The target was a YqeY-like protein from Bacillota: MSLKEELLQDMKAAMKAKEAGKTALSVIRMVRSSIRNTEIDGKCELDDAGVGAVIAKEMKQRKESLAEFEKAGRSDLVEETKAEMAVLEKYMPKQLTADEIHQIVNDAVAGQSGLKMGDVMKLVMPKVKGKADGKLVSQIVREILQNN

The starting design was a 93-residue minibinder: GGELLEELEEFQEGFIEYVEEEAEEEGDSEEEVEETLRVIRRQFRKAKRALREDDSEEVLEELEDAFVEAAMNGEYEEVLEEAVDAVVRRARR

Folding the sequences together gives this model.
């Protein structure tokens, strides 16, 4: 089932949930509107990767707003924003675990010596972009390079 | 000395190669790629100055983390600049 289909099904479920689905309905409608606008502007149809990118952008915007609302002491907007982020989190791309990142890095450097941080990051980045915390990736690469 | 600075320069080389390859795969125009690289190179110049002022592995690692996080999110402008500036401010203290 595609991410677009999942969003549609979840929108319908949120409508049936009435008050309990109010936040989910609002967020999902906004996401679907953003997808449509992106498709119109780009004259394309987004696949799951493109839909995921729209959702990630929406999440980033809310993280920025959350920081602003916390600084301003607006606890009502903070809680509303957190509730919206919780809805979006369901659709975010799955994050790689530390074990999975270790495997990716070990596979990338297998049979090679003398590699430096930049070499390994170039090899690893295409496989982890958007799926991992950058600091965690950097730390694992350093650990593996120090042990070789 | 200068070993950590050399490590940062090697990191920069690999980082820029990655950004160029990513831009080619995404079909970015030559103008878009050059603008992105201009921004990235400016941040690396700031990073090198910070490392010269505080020649420590901690500063190098914080700088590398900042650039990797930017690449992970595909955001090379204001977010990267603020992250690098934060490390620069800590290095000057």
């Amino acid at each position: 089932m595609s991410l677009k289909e999942e969003l549609l099904q979840d929108m319908k479920a949120a409508m049936k949930a009435k008050e309990a689905g109010k936040t989910a309905l609002s967020v999902i409608r906004m996401v679907r509107s953003s997808i449509r606008n992106t498709e119109i502007d780009g004259k394309c149809e987004l696949d799951d990767a493109g839909v995921g990118a729209v959702i990630a952008k929406e999440m980033k915007q809310r993280k920025e707003s959350l920081a602003e609302f916390e600084k301003a002491g607006r606890s009502d907007l903070v809680e509303e924003t957190k509730a919206e982020m919780a809805v979006l989190e369901k659709y975010m791309p799955k994050q790689l675990t530390a074990d999975e990142i270790h495997q990716i890095v070990n596979d990338a450097v297998a049979g090679q010596s003398g590699l430096k941080m930049g070499d390994v990051m170039k090899l690893v980045m295409p496989k982890v972009k958007g799926k991992a915390d950058g600091k965690l990736v950097s730390q694992i690469v350093r650990e593996i390079l120090q042990n070789n | 000395g200068g070993e950590l600075l050399e490590e940062l320069e090697e990191f920069q080389e690999g980082f820029i190669e990655y950004v160029e390859e990513e831009a080619e795969e995404e079909g970015d125009s030559e103008e878009e790629v050059e603008e992105t690289l201009r921004v990235i190179r400016r941040q690396f110049r700031k990073a090198k100055r910070a490392l010269r002022e505080d020649d420590s592995e901690e500063v190098l690692e914080e700088l590398e983390d900042a650039f990797v996080e930017a690449a992970m999110n595909g955001e090379y402008e204001e977010v990267l600049e603020e992250a690098v500036d934060a490390v620069v401010r800590r290095a000057r203290r």

The site was a mostly helical stretch of the target from Lys116 to Arg142, so residues numbered in that range are always the target's. It combined a nonpolar patch (Met117, Met121, Met125, Val137) with basic side chains such as Lys122, Lys129 and Arg142. The binder faced it with helices 1 and 3.

All structures and outcomes were computed rather than measured, with each mutation's effect inferred from a predicted complex. Each candidate was compared with its parent, the best design up to that point.

The first candidate carried Asp65Asn in binder helix 3, where the aspartate had hydrogen-bonded to target Ser138 and formed a salt bridge with Arg142. Predicted binding was reduced. Asparagine hydrogen-bonded to both partners, but the salt bridge was gone and binder Glu64 no longer rested against Met117. The contacts alone did not establish which change, if either, was responsible.

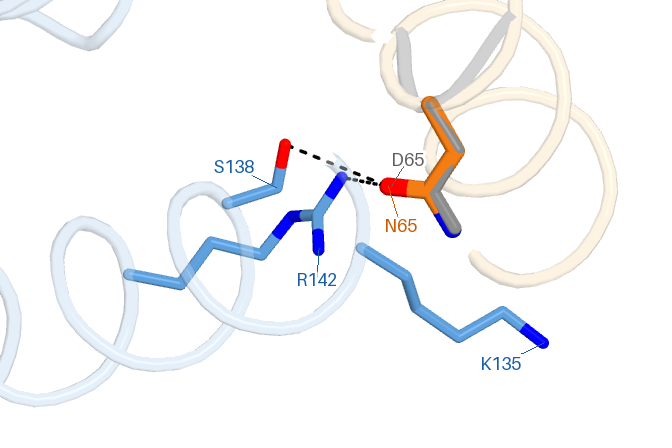
Asp65Asn, with the parent laid onto the new pose, the old side chain in gray, the new one in orange, and target Lys135, Ser138 and Arg142 in blue. Only one of the repeated predictions is pictured each time, with dashes for its possible hydrogen bonds; the text goes by what most predictions agree on, which may be fewer bonds.

Glu21Asp shortened a helix 1 side chain that had only grazed target Lys122. The variant was predicted to bind on par with the parent, which was kept. Asp21 gained a salt bridge to Lys122 while binder Glu26 lost its own to Lys129, so the two changes may have cancelled.

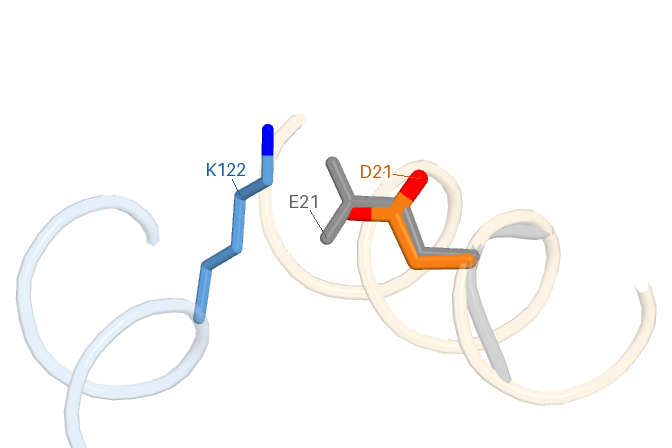
Glu21Asp beside target Lys122, with the parent overlaid on the new pose.

Val68Phe enlarged a helix 3 residue that had sat against target Gly134. This candidate was expected to bind more tightly, and it became the parent. The ring reached Met117, Met121, Met125, Val137 and Ser138, and binder Ala71 also came against Met125. Flexible methionine side chains mould well around aromatic rings, so fuller burial of the nonpolar patch probably explained the gain.

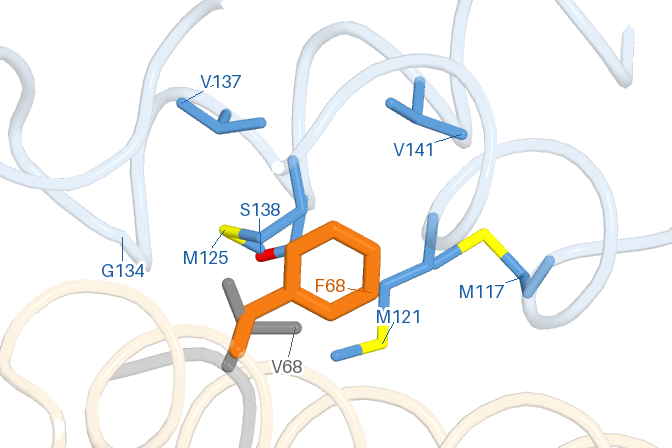
Val68Phe among target Met117, Met121, Met125, Gly134, Val137, Ser138 and Val141.

Ala71Glu put an acid in helix 3 where the alanine had touched target Met125. With it, the binder's modelled hold loosened sharply. Glu71 formed a salt bridge with Lys129 but also lay against Met121 and Met125. Stripping water from a carboxylate beside those methionines likely cost more than the ion pair returned.

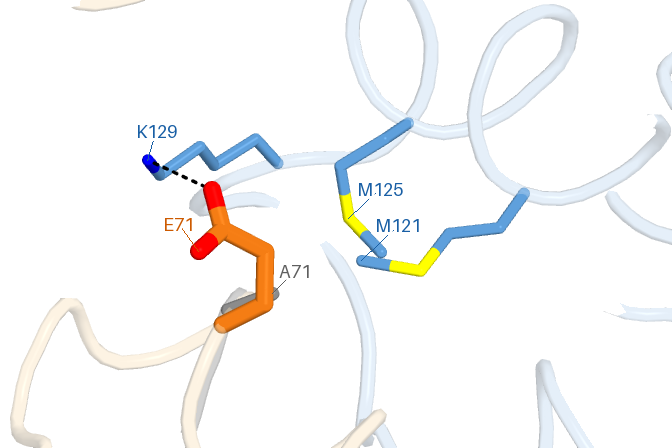
Ala71Glu with target Met121, Met125 and Lys129.

Asp65Thr replaced the aspartate that now touched target Lys135 as well as bonding to Ser138 and Arg142. Computed binding was greatly reduced. Of those contacts, threonine managed only a hydrogen bond to Arg142. Its side chain branches close to the backbone, which may have fitted poorly at this point in the helix.

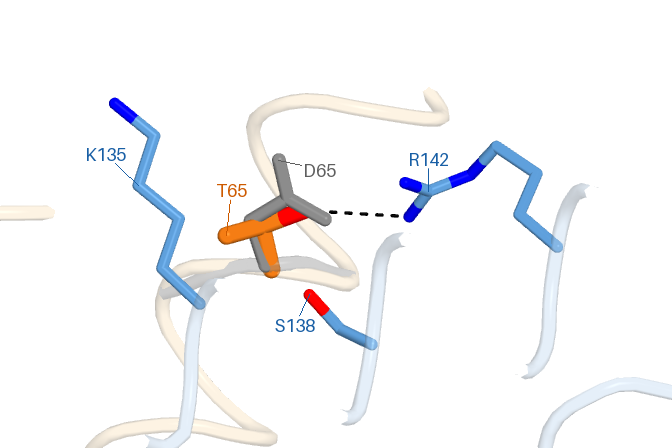
Asp65Thr near target Lys135, Ser138 and Arg142, with the parent superimposed on the new pose.

Phe68Ala removed the binder's ring from among the three target methionines, Val137 and Ser138. The variant was predicted to show weaker binding than the parent. Ala68 reached only Gly134, binder Phe15 and Tyr18 lost contact with Met121, and Ala71 lost Met125. The ring thus seemed both to fill the patch and to help seat its neighbours.

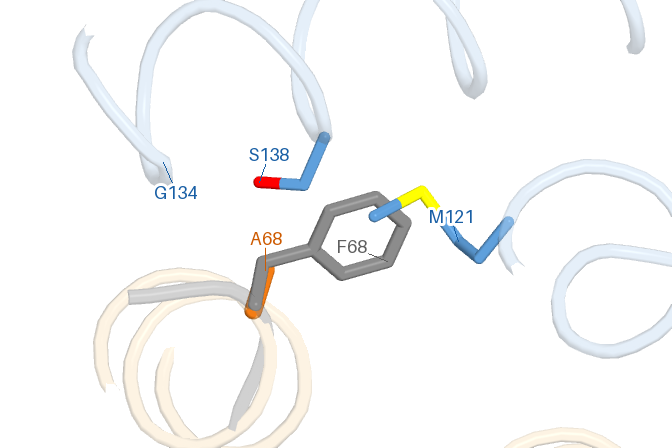
Phe68Ala with target Met121, Gly134 and Ser138, the parent laid onto the new pose.

Glu17Asp shortened a helix 1 acid that had paired with target Lys122. This candidate was expected to bind about as tightly as the parent and was not carried forward. Aspartate kept the salt bridge and lay against the lysine, whose flexibility probably accommodated either length.

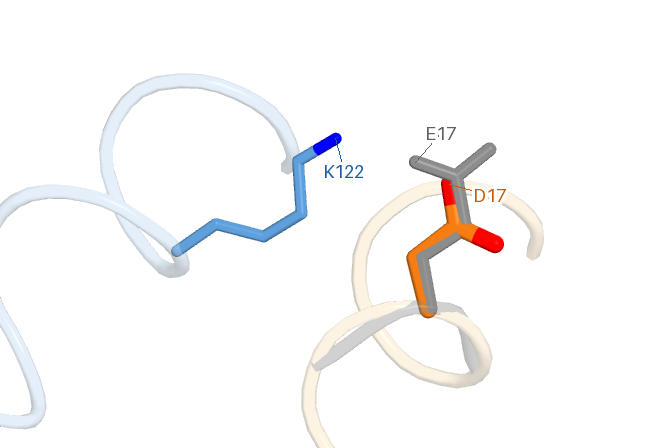
Glu17Asp beside target Lys122, with the parent overlaid on the new pose.

Glu69Asp altered a helix 3 residue that had hydrogen-bonded to the backbone of target Gly134 and Lys135, close to the like charge of Asp133. The predicted grip held steady, and the parent stayed. Asp69 remained near Asp133 but lost the backbone bonds, suggesting that they had contributed little overall.

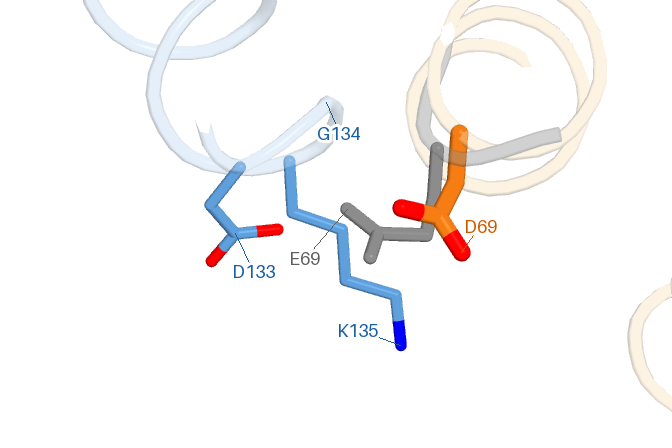
Glu69Asp with target Asp133, Gly134 and Lys135.

Glu17Pro exchanged the binder glutamate paired with target Lys122 for proline. Modelled binding was reduced. Pro17 scarcely reached the lysine, and proline also lacks the backbone NH that a helix uses for hydrogen bonding. The lost ion pair, a disturbed helix 1 or both could have been responsible.

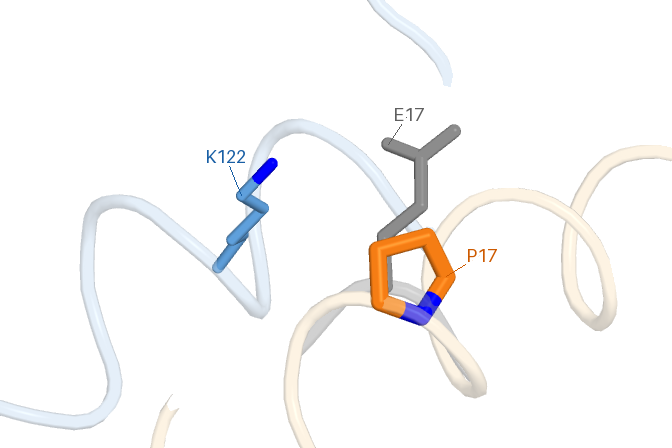
Glu17Pro near target Lys122, with the parent superimposed on the new pose.

Phe68His swapped one ring for another at the binder position that contacted the target's methionines and Val137. The variant was predicted to bind far more weakly than the parent. No reliable pose emerged, so its contacts could not be read. Plausibly, the polar imidazole was ill suited to burial in so nonpolar a patch.

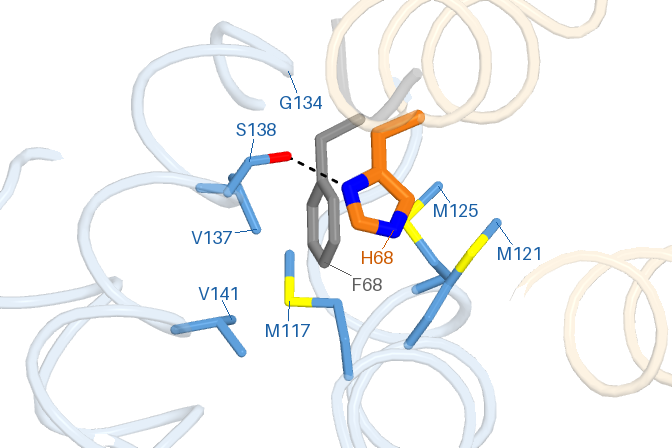
Phe68His with target residues including Met117, Met121, Met125 and Val137.

Tyr18Glu replaced a helix 1 aromatic that had lain across target Met121 and Met125. This candidate was expected to bind much less tightly. Glu18 kept only the Met125 contact. As at binder position 71, a charge beside the methionines was probably costly, and here the ring's broad surface was lost too.

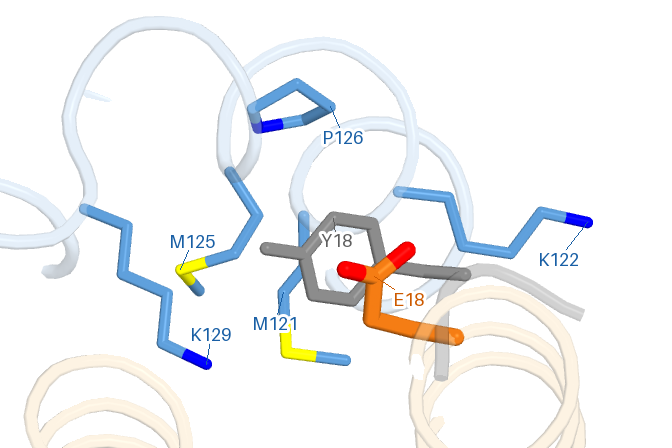
Tyr18Glu with target Met121, Lys122, Met125, Pro126 and Lys129.

Asp65Lys reversed the charge of the binder residue that engaged target Lys135, Ser138 and Arg142. The computed hold stayed about the same, and the parent was retained. Lys65 touched only Lys135, while Arg142 gained a salt bridge with binder Glu7 and lost a hydrogen bond to the backbone of binder Glu61. The new pairing may have compensated, and lysine suits a helix better than asparagine or threonine. A negative charge at position 65 was apparently dispensable.

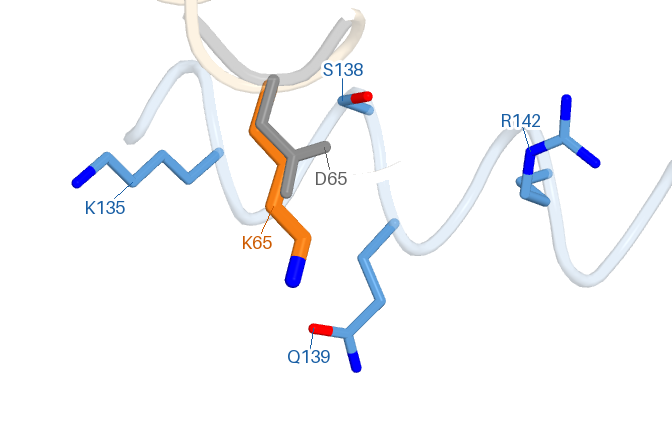
Asp65Lys with target Lys135, Ser138, Gln139 and Arg142.

Glu64Tyr changed a helix 3 residue that had touched target Met117 and formed a salt bridge with Arg142. Predicted binding improved, and this candidate, which also carried Phe68, became the parent. Tyr64 gave up the salt bridge and lay against both residues. A ring can cover methionine and also rest along arginine, which likely suited this border between nonpolar and charged surface.

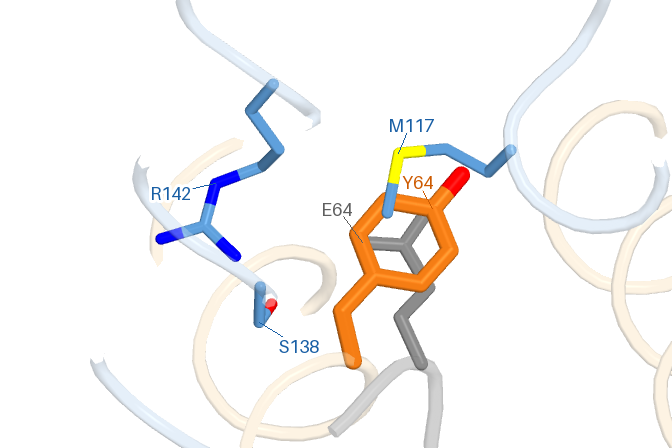
Glu64Tyr with target Met117, Ser138 and Arg142.

Glu69Thr removed a binder acid that, in this parent, sat near target Asp133 and hydrogen-bonded to the Gly134 backbone. The variant was predicted to bind on par with the parent and was set aside. Thr69 only brushed Gly134 and Lys135. Relief of repulsion may have offset the lost bond, or neither mattered much.

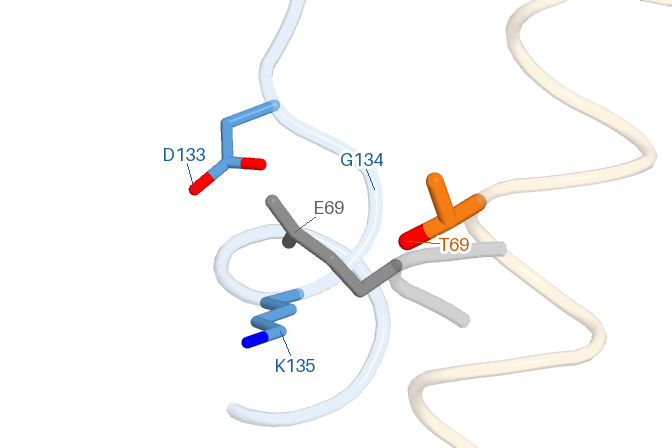
Glu69Thr with target Asp133, Gly134 and Lys135.

Glu10Gln neutralized a helix 1 residue that made only glancing contact with target Lys116 in the parent. This candidate was expected to bind just as tightly, so the parent stayed. Gln10 settled against the lysine, and the charge at this position seemed to matter little.

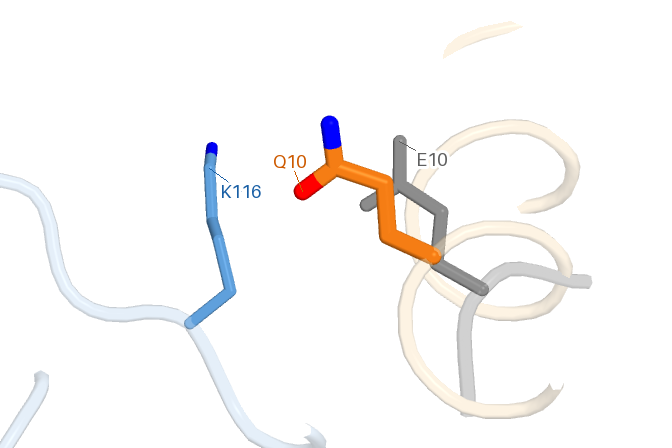
Glu10Gln beside target Lys116.

Met72Val shortened a helix 3 side chain that had touched target Met125, Val128, Lys129, Ala132, Gly134 and Val137. With it, the binder's predicted hold tightened, and the mutation was kept. Val72 rested against only Met125 and Gly134, but its backbone hydrogen-bonded to that of Gly130, a bond present in the starting design and absent from the parent. The compact side chain may have let the backbones meet while sacrificing less freedom of motion on binding.

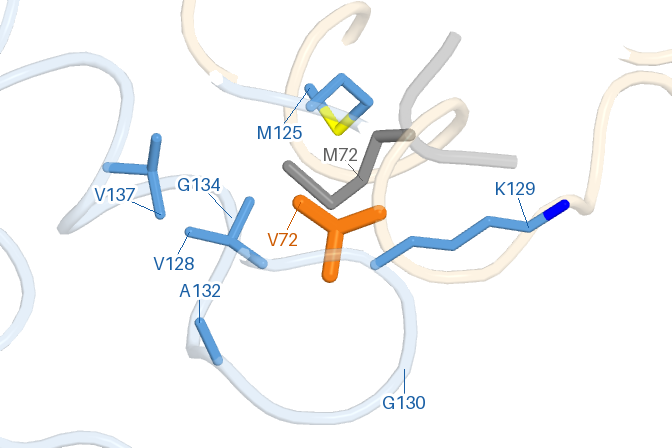
Met72Val with target Met125, Val128, Lys129, Gly130, Ala132, Gly134 and Val137.

The best design overall was Glu64Tyr + Val68Phe + Met72Val. It had a confidently modelled interface and was predicted to bind far better than the starting design.

Its sequence was: GGELLEELEEFQEGFIEYVEEEAEEEGDSEEEVEETLRVIRRQFRKAKRALREDDSEEVLEELYDAFFEAAVNGEYEEVLEEAVDAVVRRARR

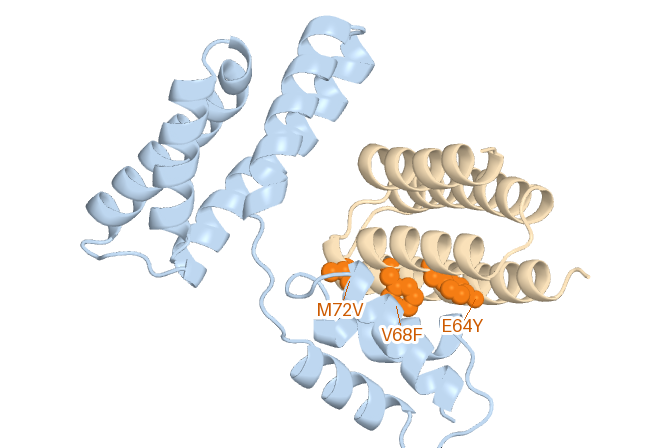
The final complex, with the target in pale blue, the binder in pale orange, and binder Tyr64, Phe68 and Val72 as orange spheres.

Against this target, the predictions favored an aromatic, largely nonpolar centre. Binder position 68 did best with a large nonpolar ring among target Met117, Met121, Met125 and Val137, and position 64 with tyrosine spanning Met117 and Arg142. Position 72 preferred compact valine to methionine, and 71 preferred alanine to glutamate. From helix 1, Tyr18 covered the same patch alongside Phe11 and Phe15, neither of which was varied.

Around that centre, the predictions accepted either acid at binder position 17 facing target Lys122, accepted aspartate or lysine at 65, and were indifferent to the changes tried at 10, 21 and 69. They disfavored acids against the methionines at 18 and 71, alanine or histidine at 68, proline at 17, and asparagine or threonine at 65. A new salt bridge never sufficed to improve predicted binding, and every gain came from reshaping a side chain that met the nonpolar patch.